# Shaping a minibinder against 6-phosphogluconolactonase

A threonine on a surface loop of bacterial 6-phosphogluconolactonase, an enzyme of the pentose phosphate pathway, meets two helices of a 70-residue minibinder at once. Aromatic side chains gather around it, and two hydrogen bonds link it to the binder. All structures and binding outcomes here are computational predictions, and none has been measured.

Target sequence: MNHSINLHSFSDKDSLITDLTLKIAALLNAGIKKNGRAGLAVSGGSTPVQLFKSLSNSDIPWHTVDITLVDERWVPPDNQDSNEHLVRSHLLQNRAATASFTGMWNTAATAQDGEALCAERLQNTHHPIDVLILGLGNDGHTASLFPGAARLPQATDMNSGKICMAITPVTAPHERMTLTLPAILNAKQIFLHITGQNKKDVLEQALGDGPSEEMPIRFILQQQTQKTNFNVYWAN

Starting binder: MSKEKQLEFWYEEFKKEVEKKGVTKEEFLKAASEFYKENYKEFRKEGIYGADLEDALGASFSYYFKKYFR

The threonine is the target's T171, in a loop that includes V170 through P173. Binder helix 1 lies against this loop, while helix 3 also reaches the target's R73, R176, D81, N138 and D139. Each mutation is made in the working design, the best binder so far, and judged against it.

## Around the threonine loop

The first design carries F9Y, in helix 1, where the phenylalanine rests against the target's V170, T171 and A172. Predicted binding is essentially unchanged, and F9 stays. The tyrosine touches the target's P173 instead, apparently trading one patch of the loop for another of similar value.

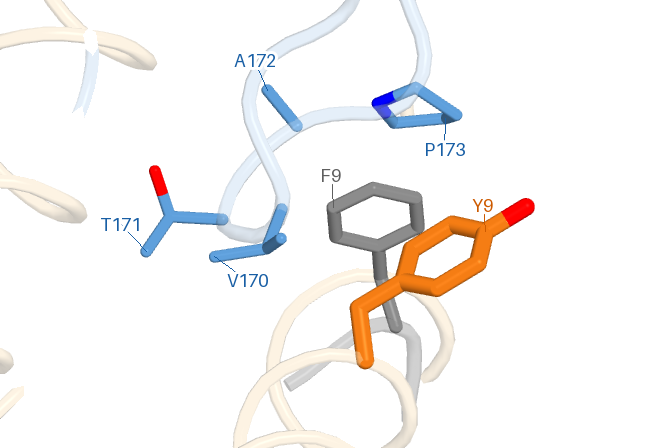
F9Y beside target V170, T171, A172 and P173, with the old side chain gray, the new one orange and target residues blue. The close-ups each come from a single predicted structure, whose polar contacts are dashed; some don't hold up in repeat predictions, and the text doesn't count them.

G58S adds a small side chain in helix 3, where the glycine backbone forms a hydrogen bond with the target's T171. The design ranks worse and is set aside. It has no reliably modelled pose, but a plausible reason is that such a close backbone approach leaves little room for a side chain.

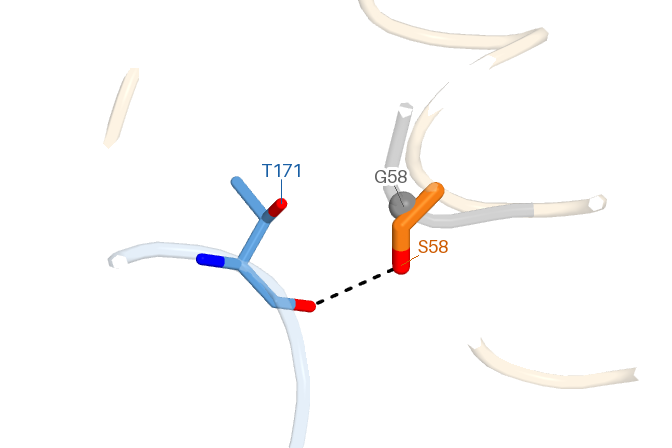
G58S with target T171.

One turn along, S62Y replaces a serine that only grazes the target's D139 and T171. Predicted affinity increases, and Y62 enters the working design. The ring lies against the target's P147, V170 and T171, probably filling space between two loops. Elsewhere, binder D52 exchanges its salt bridge to R73 for hydrogen bonds to the target's S46, and binder A51 loses its R73 contact and its hydrogen bond to D81.

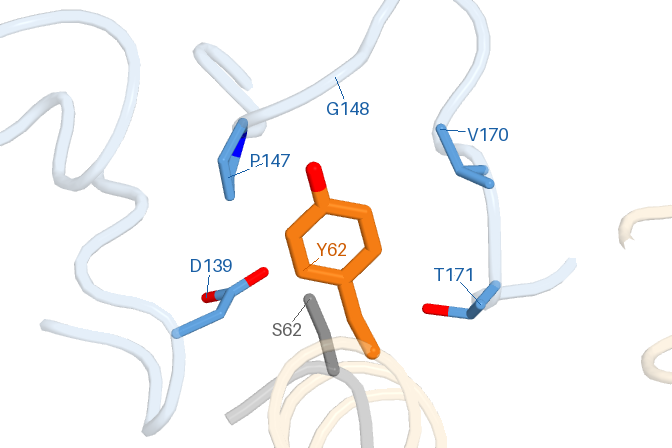
S62Y among target D139, P147, G148, V170 and T171.

## Hydrogen bonds along helix 3

S60L changes a serine that is hydrogen-bonded to the target's N138. This design comes out behind in the prediction, so S60 remains. Leucine still touches N138 but has no hydroxyl to offer its amide. The missing bond may explain the decline, although other contacts shift too, including the loss of binder D52's hydrogen bonds to the target's S46.

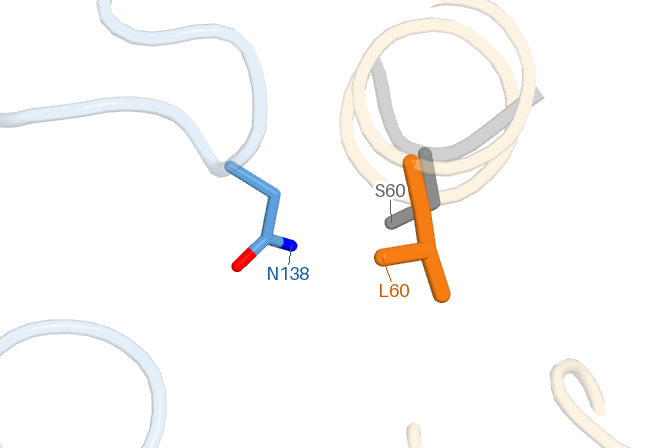
S60L next to target N138.

D52Y alters that aspartate, which sits against the target's G45 and bonds to both the backbone and side chain of its neighbor S46. Predicted binding is greatly reduced, and the mutation is dropped. The binder cannot be placed with confidence. A bulky, neutral ring presumably suits this polar spot near R73 much less than a compact carboxylate does.

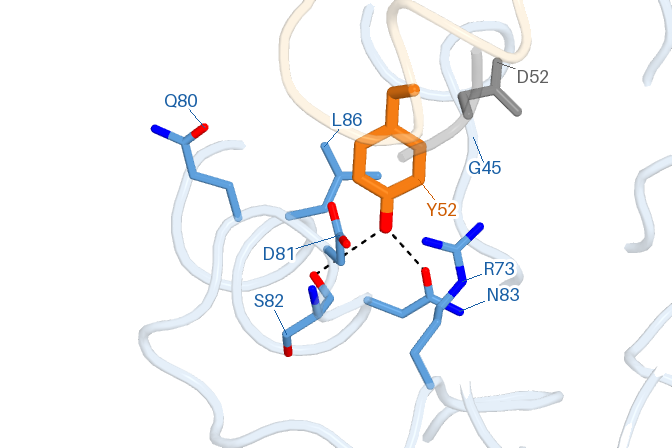
D52Y with target G45, R73, Q80, D81, S82, N83 and L86.

G58L returns to the glycine whose backbone bonds to the target's T171. The design ranks far worse, again without a dependable pose, and G58 is retained. Leucine costs more than serine did, as expected if side-chain bulk here pushes helix 3 away from the loop.

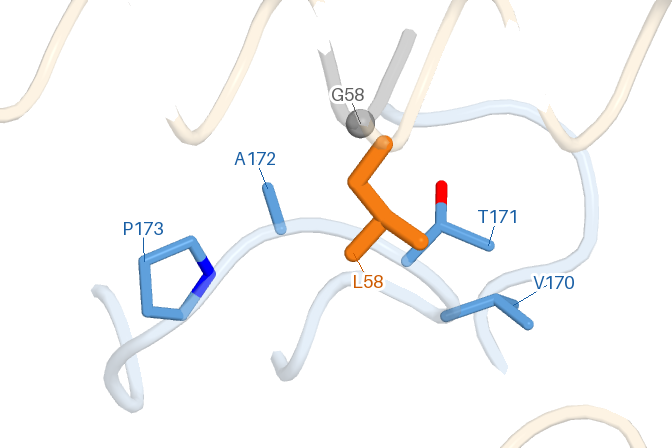
G58L laid onto the earlier design's pose, with target V170, T171, A172 and P173.

## Charged positions and their neighbors

E13K reverses the charge of a helix 1 residue that leans on the target's V170. The mutation is predicted to boost binding and joins Y62 in the working design. Lysine touches the same valine, so the contacts do not explain the gain. A more favorable overall charge balance is one possibility.

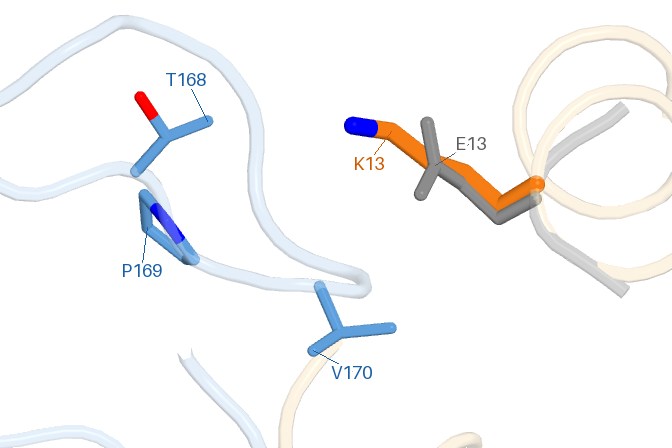
E13K near target T168, P169 and V170.

D52F puts phenylalanine in place of the aspartate that contacts the target's G45 and S46. Predicted affinity decreases sharply, and D52 stays. No trustworthy pose emerges. Both aromatic replacements fare alike, which suggests that the trouble lies in the ring's bulk or the missing carboxylate, with or without a hydroxyl.

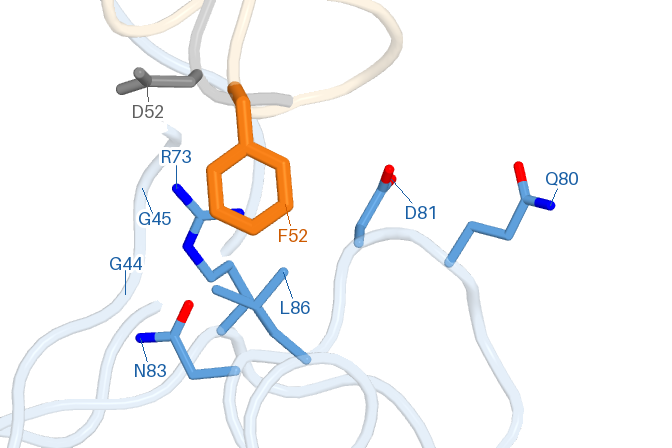
D52F with target G44, G45, R73, Q80, D81, N83 and L86.

In helix 3, A59Y enlarges an alanine nestled against the target's N138 and D139. The design comes out far behind in the prediction and is not kept. Tyrosine has the same two partners, so the contacts alone give no reason, though a space that suits a methyl group may be too tight for a ring.

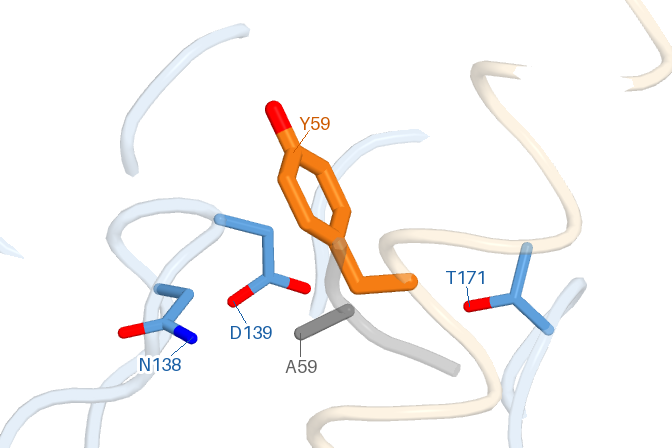
A59Y beside target N138, D139 and T171.

Y49L lies in the binder loop before helix 3, where tyrosine rests on the target's S46. Predicted binding is reduced, and the tyrosine is retained. Leucine makes no consistent contact with the target, probably because it is too short to span the gap.

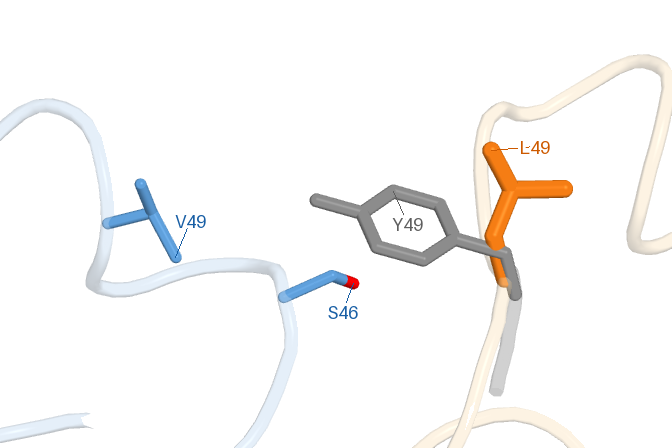
Binder mutation Y49L with target S46 and V49.

E54R changes a helix 3 glutamate that touches the target's P173 and sits near the like-charged D81. The design ranks about the same, so the working design keeps E54. Arginine preserves the proline contact and forms a salt bridge with D81. The cost of ordering a long side chain and stripping water from the charges may cancel the attraction.

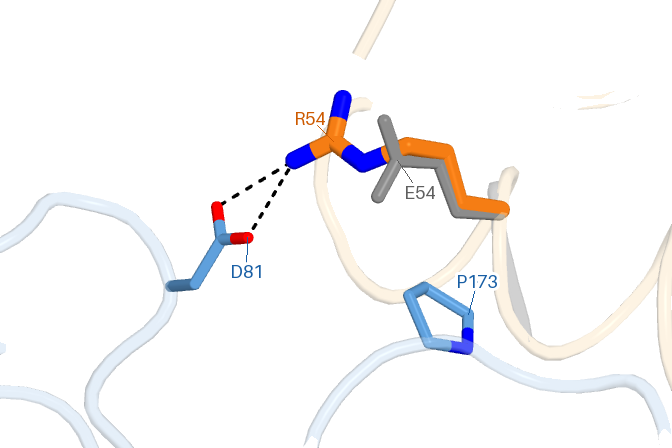
E54R with target D81 and P173.

## Packing against the target loops

W10Y replaces a helix 1 tryptophan that covers the target's T171 and donates a hydrogen bond to its backbone. The mutation is predicted to diminish binding greatly and is discarded. Tyrosine scarcely reaches T171. The larger indole seems to supply packing and a well-placed donor in a geometry that a phenol cannot copy.

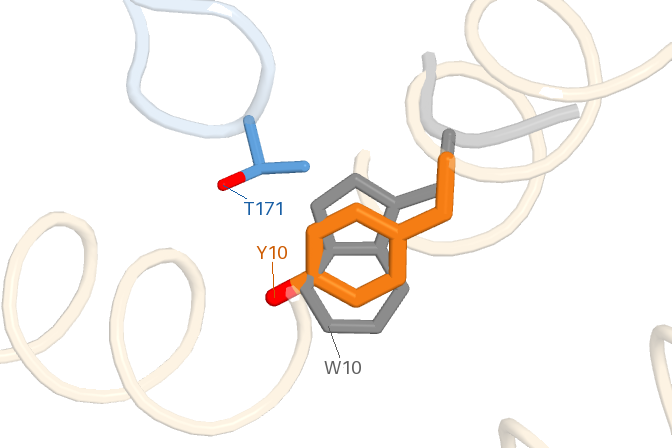
W10Y beside target T171.

Y62S restores the starting serine in place of a ring that now contacts the target's P147, G148, V170 and T171. Predicted affinity decreases steeply, and Y62 remains. Serine keeps only a glancing contact with T171, supporting the idea that the tyrosine is valuable because it spans both loops.

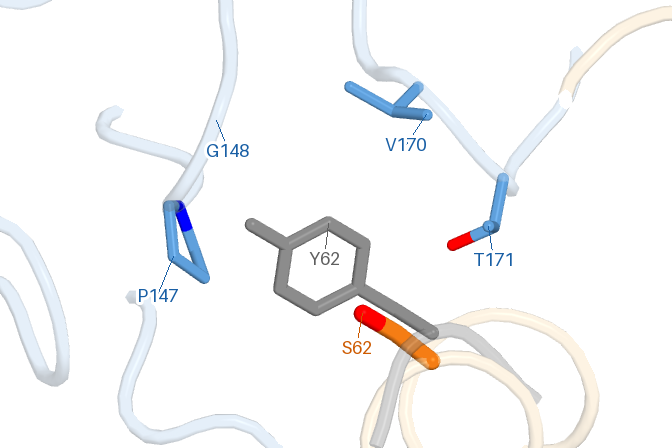
Y62S among target P147, G148, V170 and T171.

At the binder's N terminus, M1I changes a methionine that just brushes the target's P173. The design ranks far worse, so M1 stays. Isoleucine sits more firmly on the proline, but binder W10 loses its hydrogen bond to T171, and binder F14 loses contact with V170 and T171. The branched side chain may gain its local contact by displacing helix 1.

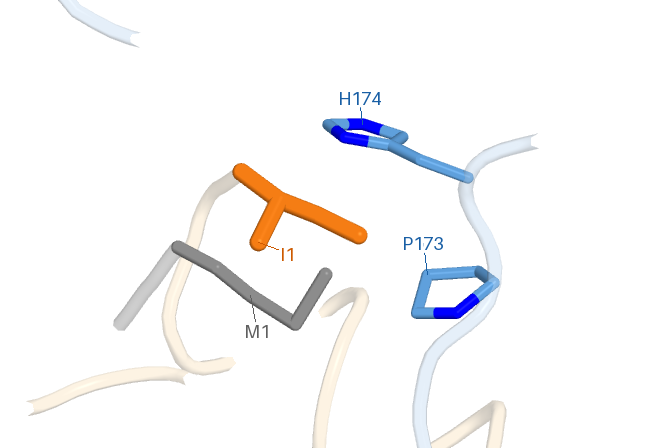
M1I near target P173 and H174.

## The length of helix 3

Y63V shrinks a tyrosine that makes only marginal contact with the target's Q205. This design comes out ahead in the prediction and becomes the working design. Valine settles against the target's D139. Farther along, binder A51 again touches R73, and binder D52 leaves the target's S46 to recover its salt bridge with R73. Removing a little-used ring may let the whole helix seat more favorably.

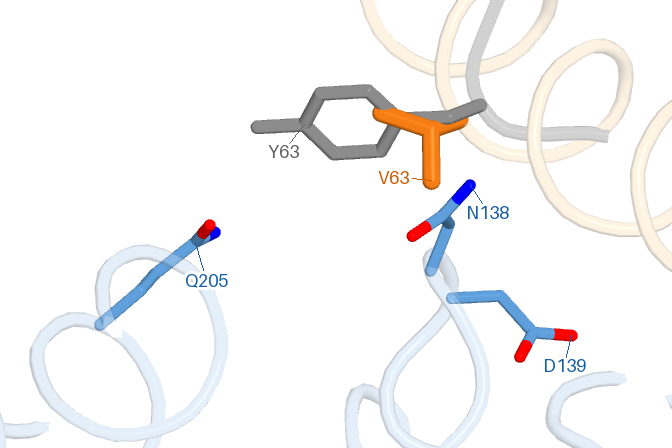
Y63V with target N138, D139 and Q205.

D55Y replaces the aspartate that forms salt bridges with R73 and R176, both on target strands. Predicted binding is much reduced, and D55 is kept. The pose is too uncertain for contacts to be read, but a neutral ring is unlikely to substitute for a carboxylate shared by two arginines.

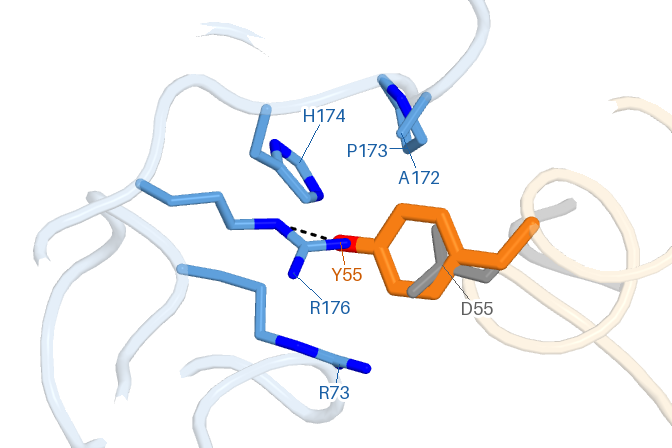
D55Y with target R73, A172, P173, H174 and R176.

## Helix 1 beside the target's V170

F14H puts a smaller, more polar ring where phenylalanine contacts the target's V170 and T171. The design ranks worse, leaving F14 in place. Histidine touches only T171, and binder Y62 loses its contact with the target's G148. The nonpolar ring probably fits the valine better and may also help position Y62.

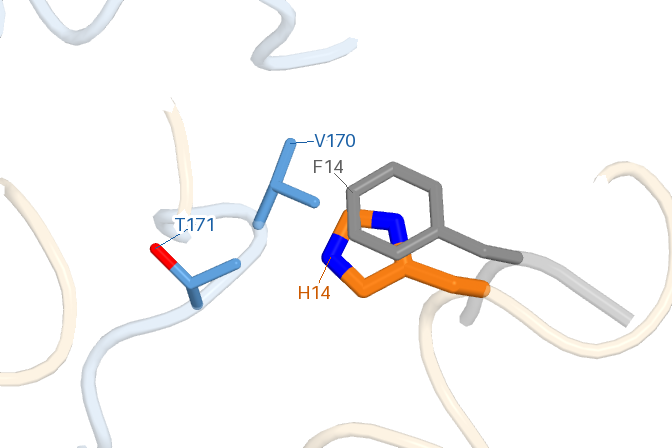
F14H beside target V170 and T171.

K13F exchanges the lysine lying on the target's V170 for an aromatic residue. Predicted affinity decreases by a wide margin, and K13 stays. Phenylalanine still touches V170, but binder F9 moves from T171 and A172 onto V170, and binder W10 loses its hydrogen bond. A rigid ring here appears to disturb its aromatic neighbors in a way that flexible glutamate and lysine do not.

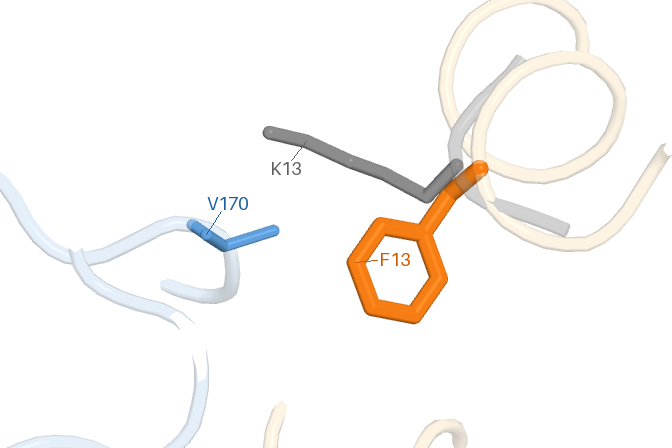
K13F with target V170, the old binder laid onto the new pose.

## The interface as a whole

The best design carries E13K + S62Y + Y63V. It ranks far better than the starting binder, and its interface is predicted with confidence.

Final binder: MSKEKQLEFWYEKFKKEVEKKGVTKEEFLKAASEFYKENYKEFRKEGIYGADLEDALGASFYVYFKKYFR

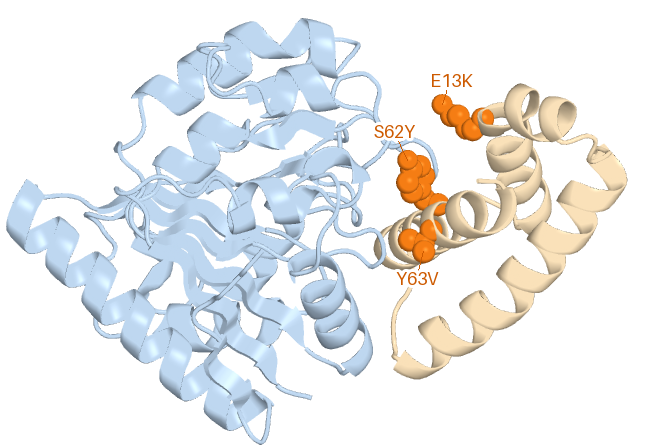
The final complex, with the target pale blue, the binder pale orange and side chains that differ from the start as orange spheres.

The predictions favor a binder that encloses the target's T171 loop with aromatic rings: tryptophan at 10 for packing and a hydrogen bond, phenylalanine at 14, and tyrosine at 62, which in the final model also bonds to the backbone of the target's G148. Position 9 accepts phenylalanine or tyrosine. Nearby, flexible side chains are preferred, with lysine at 13 and methionine at 1 the best of those tried.

Along helix 3, the models favor aspartates at 52 and 55 facing the target's arginines, glycine at 58 for a close backbone approach, and compact residues against the target's N138 and D139: alanine at 59, a hydrogen-bonding serine at 60 and valine at 63. Position 54 tolerates either charge, while tyrosine at 49 lets the preceding loop reach the target. The changes to avoid, by these predictions, are rings at 13, 52, 55 or 59, a side chain at 58, smaller residues at 10, 14, 49 or 62, and packing gained at the expense of the hydrogen bonds made by binder W10 and S60.